Designing a minibinder against a DsrE family protein

The target is a DsrE family protein from Alteromonadaceae.

Target sequence: MHNHKHAIVFTQSPFATDKGKEGLELALTLATYEQPIALFFTGQAPLQLAKNINSDLLQRKNYTQGFNALDLYDIEQVYINAQSLDELQLNQRDLSIAAQVLSTEEFVAKLSHFDVVLQF

Starting minibinder: SIIFIEANVLDEEDVEELIDEVRDLMKQGEKNIFIDFNDDPDAAEYRREAVMAIVALEEELDREQQ

All structures and binding effects here are computed from predicted complexes, not measured.

In round 1, following I33->V and V51->E in the binder, predicted binding is reduced. Strand residue 33 keeps its backbone hydrogen bonds to target D115 and V117. On the binder's second helix, V51 packs against target L26 and L118; the glutamate trades L118 for F120 and sits near target E22. An acid among hydrophobic residues and beside a like charge is the likelier culprit. The starting design remains the parent sequence.

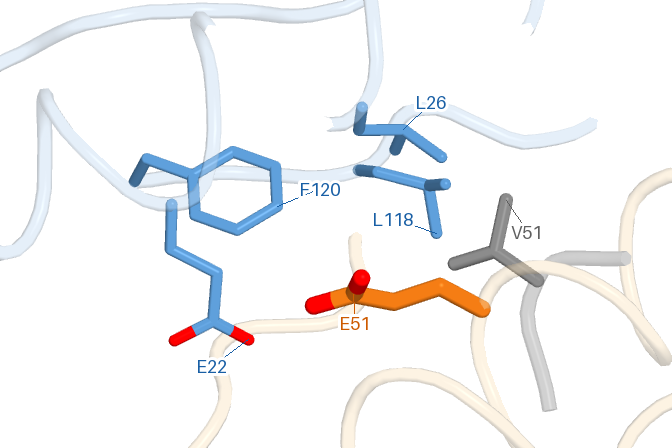
V51->E with target E22, L26, L118 and F120, showing the old side chain in gray, the new one in orange and target residues in blue. Here and below, any dashes link polar atoms that lie close in one sampled model; the discussion ignores those that don't recur across predictions.

When it comes to F34->V and E58->Y in round 2, modelled binding gets worse. Binder strand residue 34 still touches target V117. On the helix, E58 packs and hydrogen-bonds with target H6, whereas tyrosine only rests against target H4. Losing that polar pairing may be the cost, and neither mutation is kept.

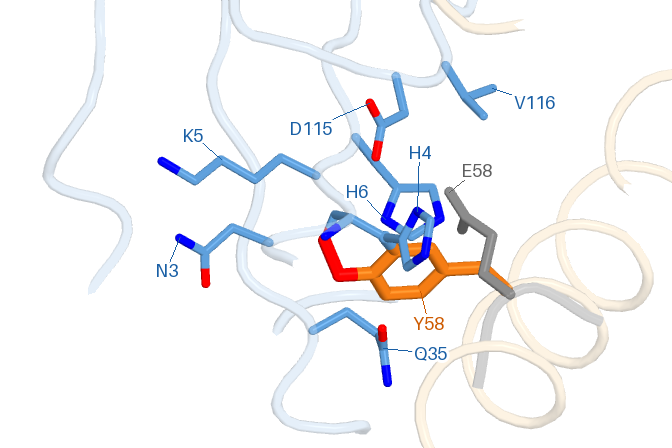
E58->Y with target H4, H6 and Q35.

With F37->K and V55->H in round 3, the binder is predicted to bind far less tightly, and no reliable complex emerges. In the parent sequence, strand residue F37 lies against target L118 and F120, and helix residue V55 against target H6 and Q35. Placing a charged lysine on that hydrophobic pair is plausibly costly, though the histidine may contribute.

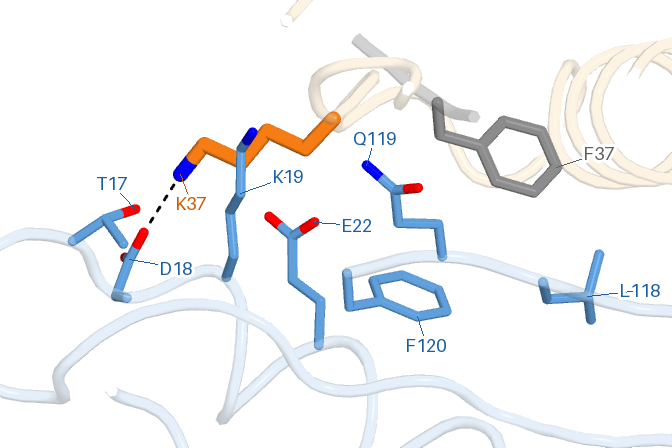
F37->K with target K19, E22, L118 and F120.

Given N32->D and R47->L in round 4, affinity will probably decrease sharply. Binder loop residue N32 hydrogen-bonds to the backbone of target L111 and F114 and touches S112. Aspartate, lacking the amide's donor group, keeps only the main-chain bond to target D115. On the helix, leucine exchanges R47's salt bridge with target E22 for contact with F120. Either polar loss could matter, and the pair is dropped.

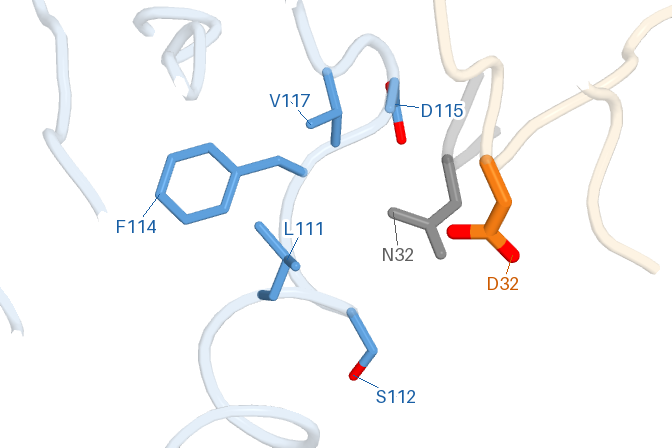
N32->D with target L111, S112, F114 and D115.

In round 5, I33->A and F37->I render the binder much less sticky in the prediction, leaving its placement uncertain. Both sit on the strand that pairs with the target. Alanine may support that strand less well than isoleucine, and the branched I37 may fit target L118 and F120 less well than a flat ring. The parent sequence stands.

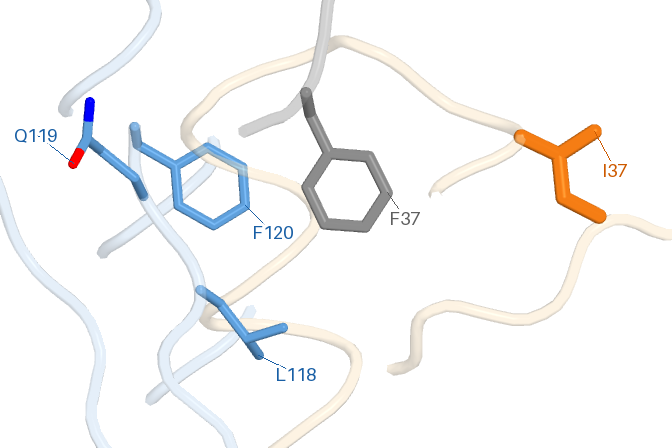
F37->I, overlaid on the parent's pose, with target L118, Q119 and F120.

Round 6 modifies the binder through K31->R and I33->N, and its computed affinity falls steeply, with no dependable binding geometry. Arginine could in principle preserve the salt bridge from binder loop residue K31 to target D115. Suspicion therefore falls on asparagine, a polar residue that favors strands much less than isoleucine does.

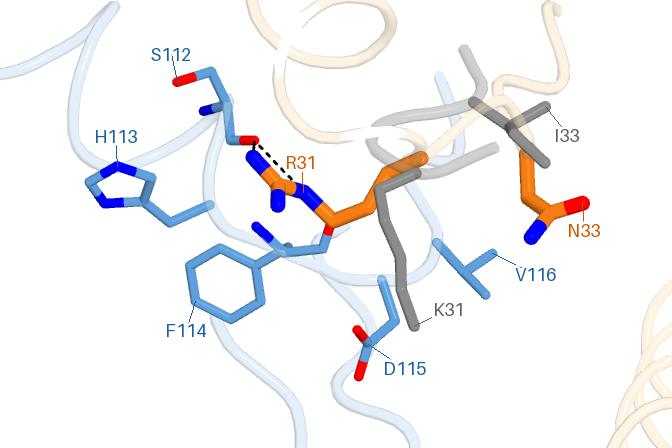
I33->N and K31->R with target F114, D115 and V116.

In round 7, following I2->M and M52->F, predicted binding is enhanced. Binder residue 2 makes no consistent target contact in either form. Helix residue M52 lies on target L30 and Y33, and phenylalanine keeps both while reaching T29. The binder's strand also gains contacts with target Q119. A broad ring covering more of the target helix is a reasonable explanation, though it is not tested alone. This variant becomes the parent sequence.

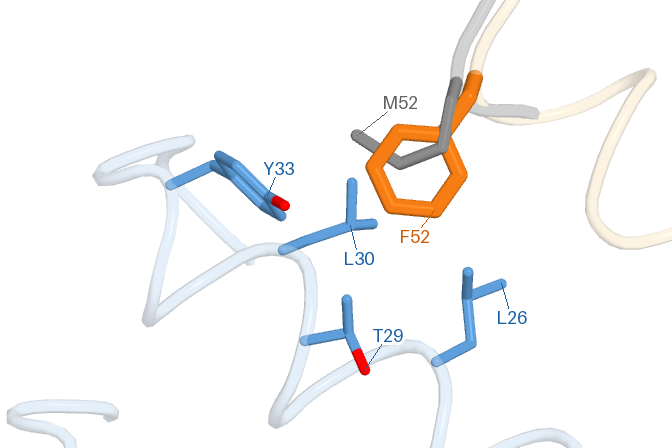
M52->F with target L26, T29, L30 and Y33.

When it comes to I33->K and F34->T in round 8, modelled binding gets much worse, and the binder finds no convincing position. These residues lie along target D115 and V117. Making both polar probably undermines the binder's strand and its packing on V117, so the parent sequence is retained.

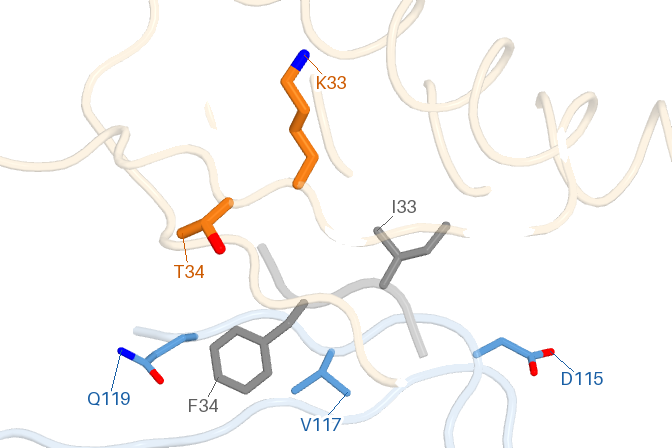
I33->K and F34->T, overlaid on the parent's pose, with target D115, V117 and Q119.

With F37->M and D62->A in round 9, the binder is predicted to bind about as tightly. Methionine only grazes target K19 and F120, giving up the ring's packing on L118, and alanine removes the helix's salt bridge to target K5. New contacts from binder R48 and F52 to target L26, and from binder V51 to target F120, may compensate. The parent sequence is unchanged.

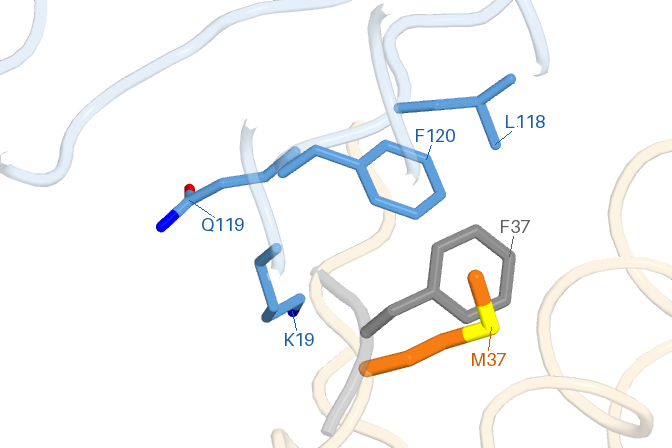
F37->M with target K19, L118, Q119 and F120.

Given D36->Q and V51->L in round 10, affinity will probably decrease greatly. Binder strand residue D36 hydrogen-bonds and packs with target Q119, which glutamine scarcely reaches. L51 adds target L30 to its partners, but binder F37 loses its hold on target Q119 and F120. The larger leucine may push the strand aside, or the lost aspartate bond may loosen it. Neither is kept.

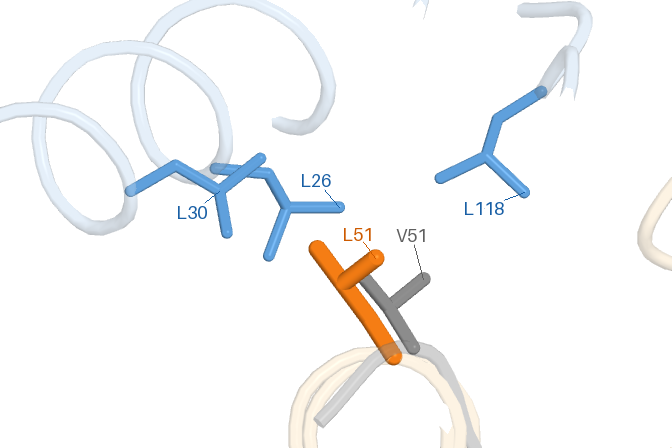
V51->L with target L26, L30 and L118.

In round 11, F34->L and V55->L render the binder stickier in the prediction. On the strand, L34 touches target Q119 as well as V117. On the helix, L55 reaches target H6, where valine in the parent sequence meets only Q35. Binder M2 now packs on target L111 and binder E58 engages target H4, although the polar links from binder E59 and D62 to target Q35 and K5 disappear. The leucines seem to fit this surface better, and both enter the parent sequence.

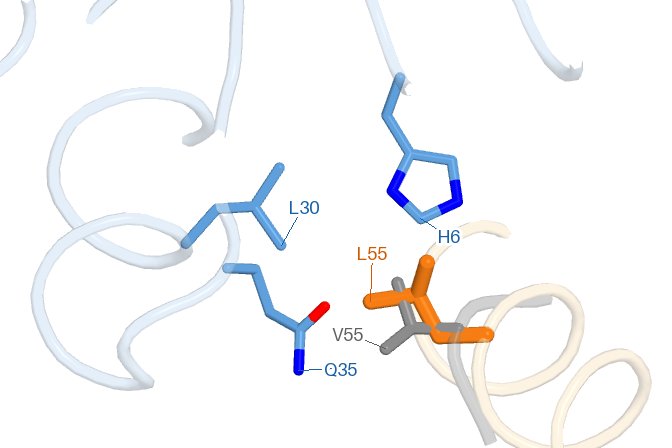
V55->L with target H6, L30 and Q35.

Round 12 modifies the binder through M2->I and N38->D, and its computed affinity falls markedly. Isoleucine loses methionine's contact with target L111. Loop residue D38 gains a backbone hydrogen bond to target K19, but binder D39 and E58 lose their bonds to target T17 and H4. These scattered changes do not clearly explain so large a drop, and both mutations are discarded.

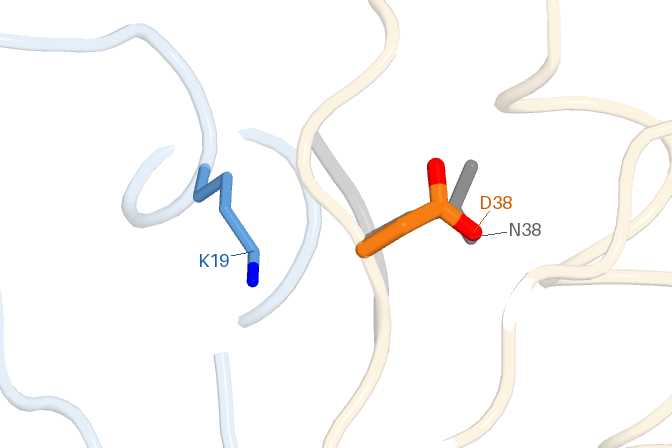
N38->D with target K19.

In round 13, following I35->R and D39->A, predicted binding is greatly reduced, and no trustworthy complex forms. Binder I35 is central to the strand, pairing with target V117 and Q119 and packing on L118, probably a poor place for a long, charged side chain. Alanine also removes the group with which binder loop residue D39 can hydrogen-bond to target T17. The parent sequence stays.

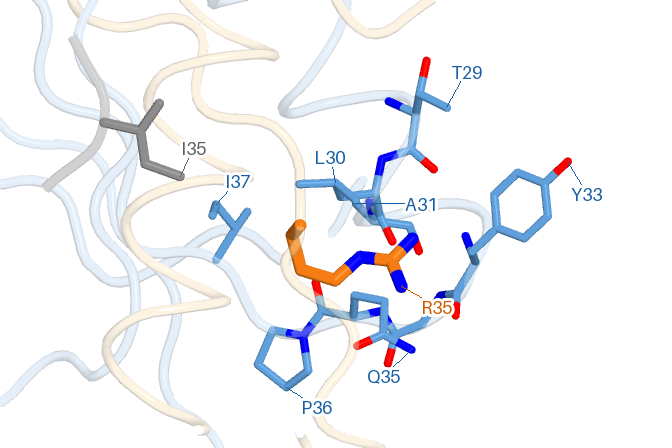
I35->R, overlaid on the parent's pose, with target L30, Y33 and Q35.

When it comes to L34->F and D39->Y in round 14, modelled binding gets far worse. The restored ring touches target L111 instead of Q119, and binder M2 loses L111, suggesting that the two compete for space. Tyrosine merely brushes target K19 and lacks the aspartate's bond to T17. Neither mutation is carried forward.

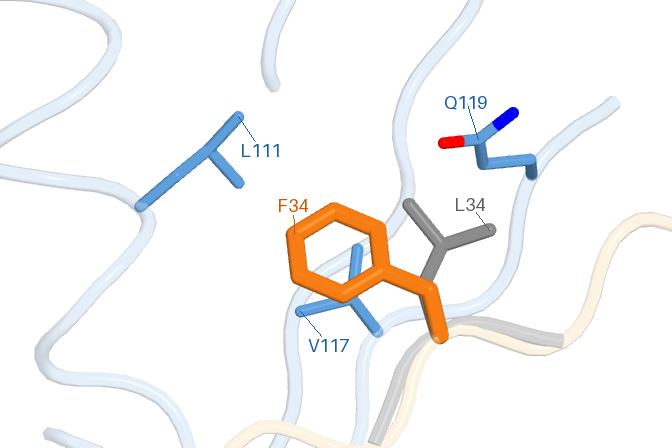
L34->F with target L111, V117 and Q119.

With A44->R and F52->H in round 15, the binder is predicted to bind less tightly. On its helix, R44 packs against target E22, but histidine makes only glancing contact with target T29 and Y33 and leaves L30. A smaller, polar ring probably covers this patch poorly, so the parent sequence holds.

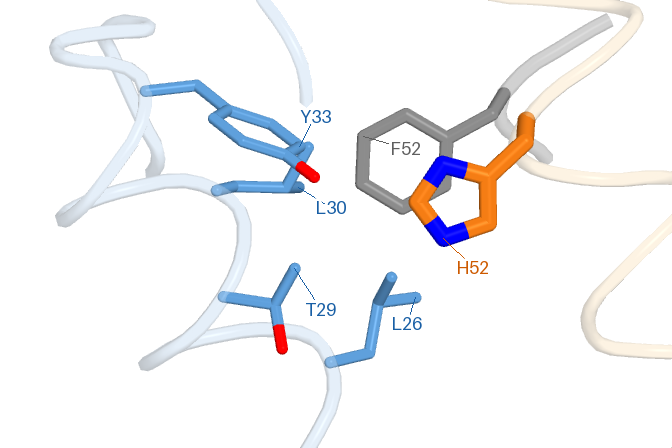
F52->H with target L26, T29, L30 and Y33.

Given N38->Q and D62->S in round 16, affinity will probably decrease. Binder N38 has little target contact to lose. Helix residue D62, however, now packs and hydrogen-bonds with target H4; serine does neither, and binder E58 loses its bond to H4 too. D62 may matter more here than in the parent sequence of round 9, and the pair is set aside.

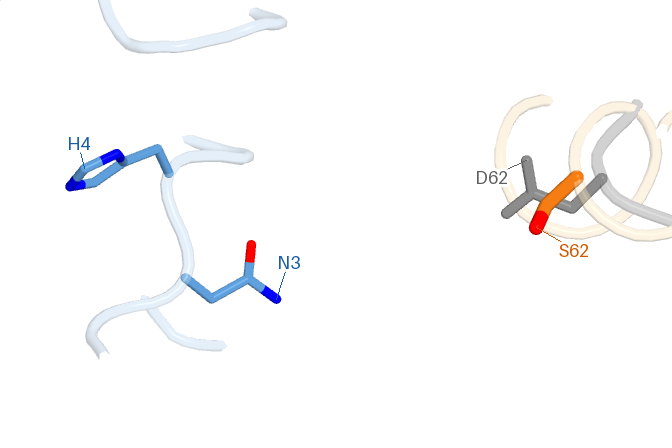
D62->S with target N3 and H4.

In round 17, L34->F and I35->V render the binder less sticky in the prediction. V35 keeps isoleucine's strand pairing and its contact with target L118. As in round 14, F34 takes over target L111 from binder M2, and binder E58 loses its bond to target H4, despite new salt bridges elsewhere. The repetition points toward phenylalanine as the cause, without proving it.

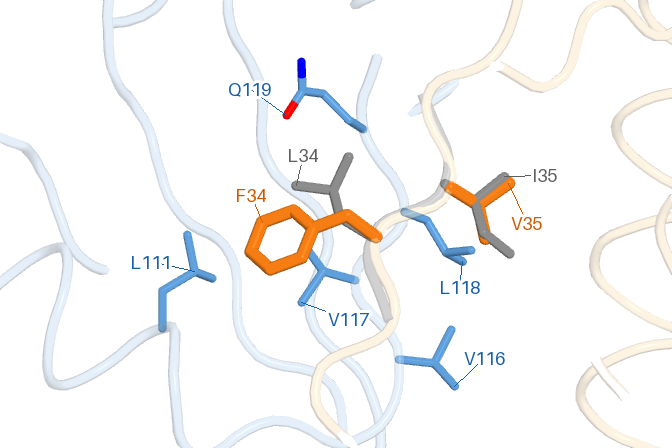
I35->V and L34->F with target L111, V117, L118 and Q119.

The best design is the parent sequence from round 11, carrying I2->M, F34->L, M52->F and V55->L. Its modelled interface is confident, and its predicted binding is far better than the starting design's.

Final sequence: SMIFIEANVLDEEDVEELIDEVRDLMKQGEKNILIDFNDDPDAAEYRREAVFAILALEEELDREQQ

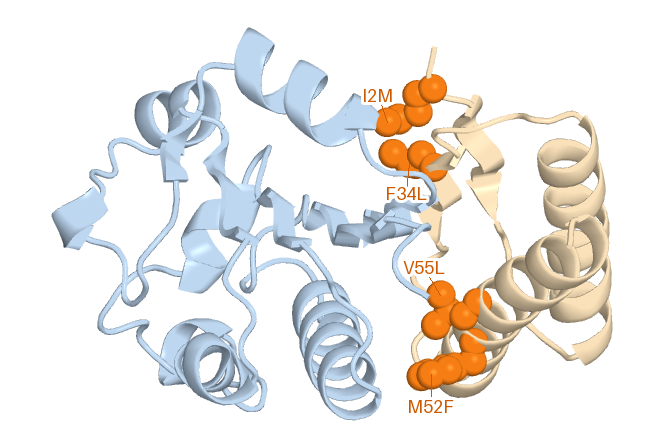
The final complex, with the target in pale blue, the binder in pale orange and side chains that differ from the start as orange spheres.

The predictions favor a binder that pairs a strand with target D115 to Q119 and lays a helix alongside. On that strand they favor isoleucine at 33 and 35, leucine at 34 against target V117 and Q119, and phenylalanine at 37 against target L118 and F120, though methionine there is tolerated in one pairing. On the helix they favor a compact valine at 51 on target L26 and L118, a hydrophobic ring at 52 over target T29, L30 and Y33, and leucine at 55 by target H6 and Q35. Binder M2 adds a contact with target L111.

Around this core, the favored binder keeps polar partners: N32 for the target backbone at L111 and F114, D36 for target Q119, D39 for target T17, R47 for target E22, and E58 and D62 for the target's N-terminal histidines. The predictions argue against charged or polar residues at binder positions 33 to 35, 37, 51 and 52, alanine at 33, isoleucine at 37, and extra bulk at 51 or a return to phenylalanine at 34. Because mutations come in pairs, each single-position preference remains an inference.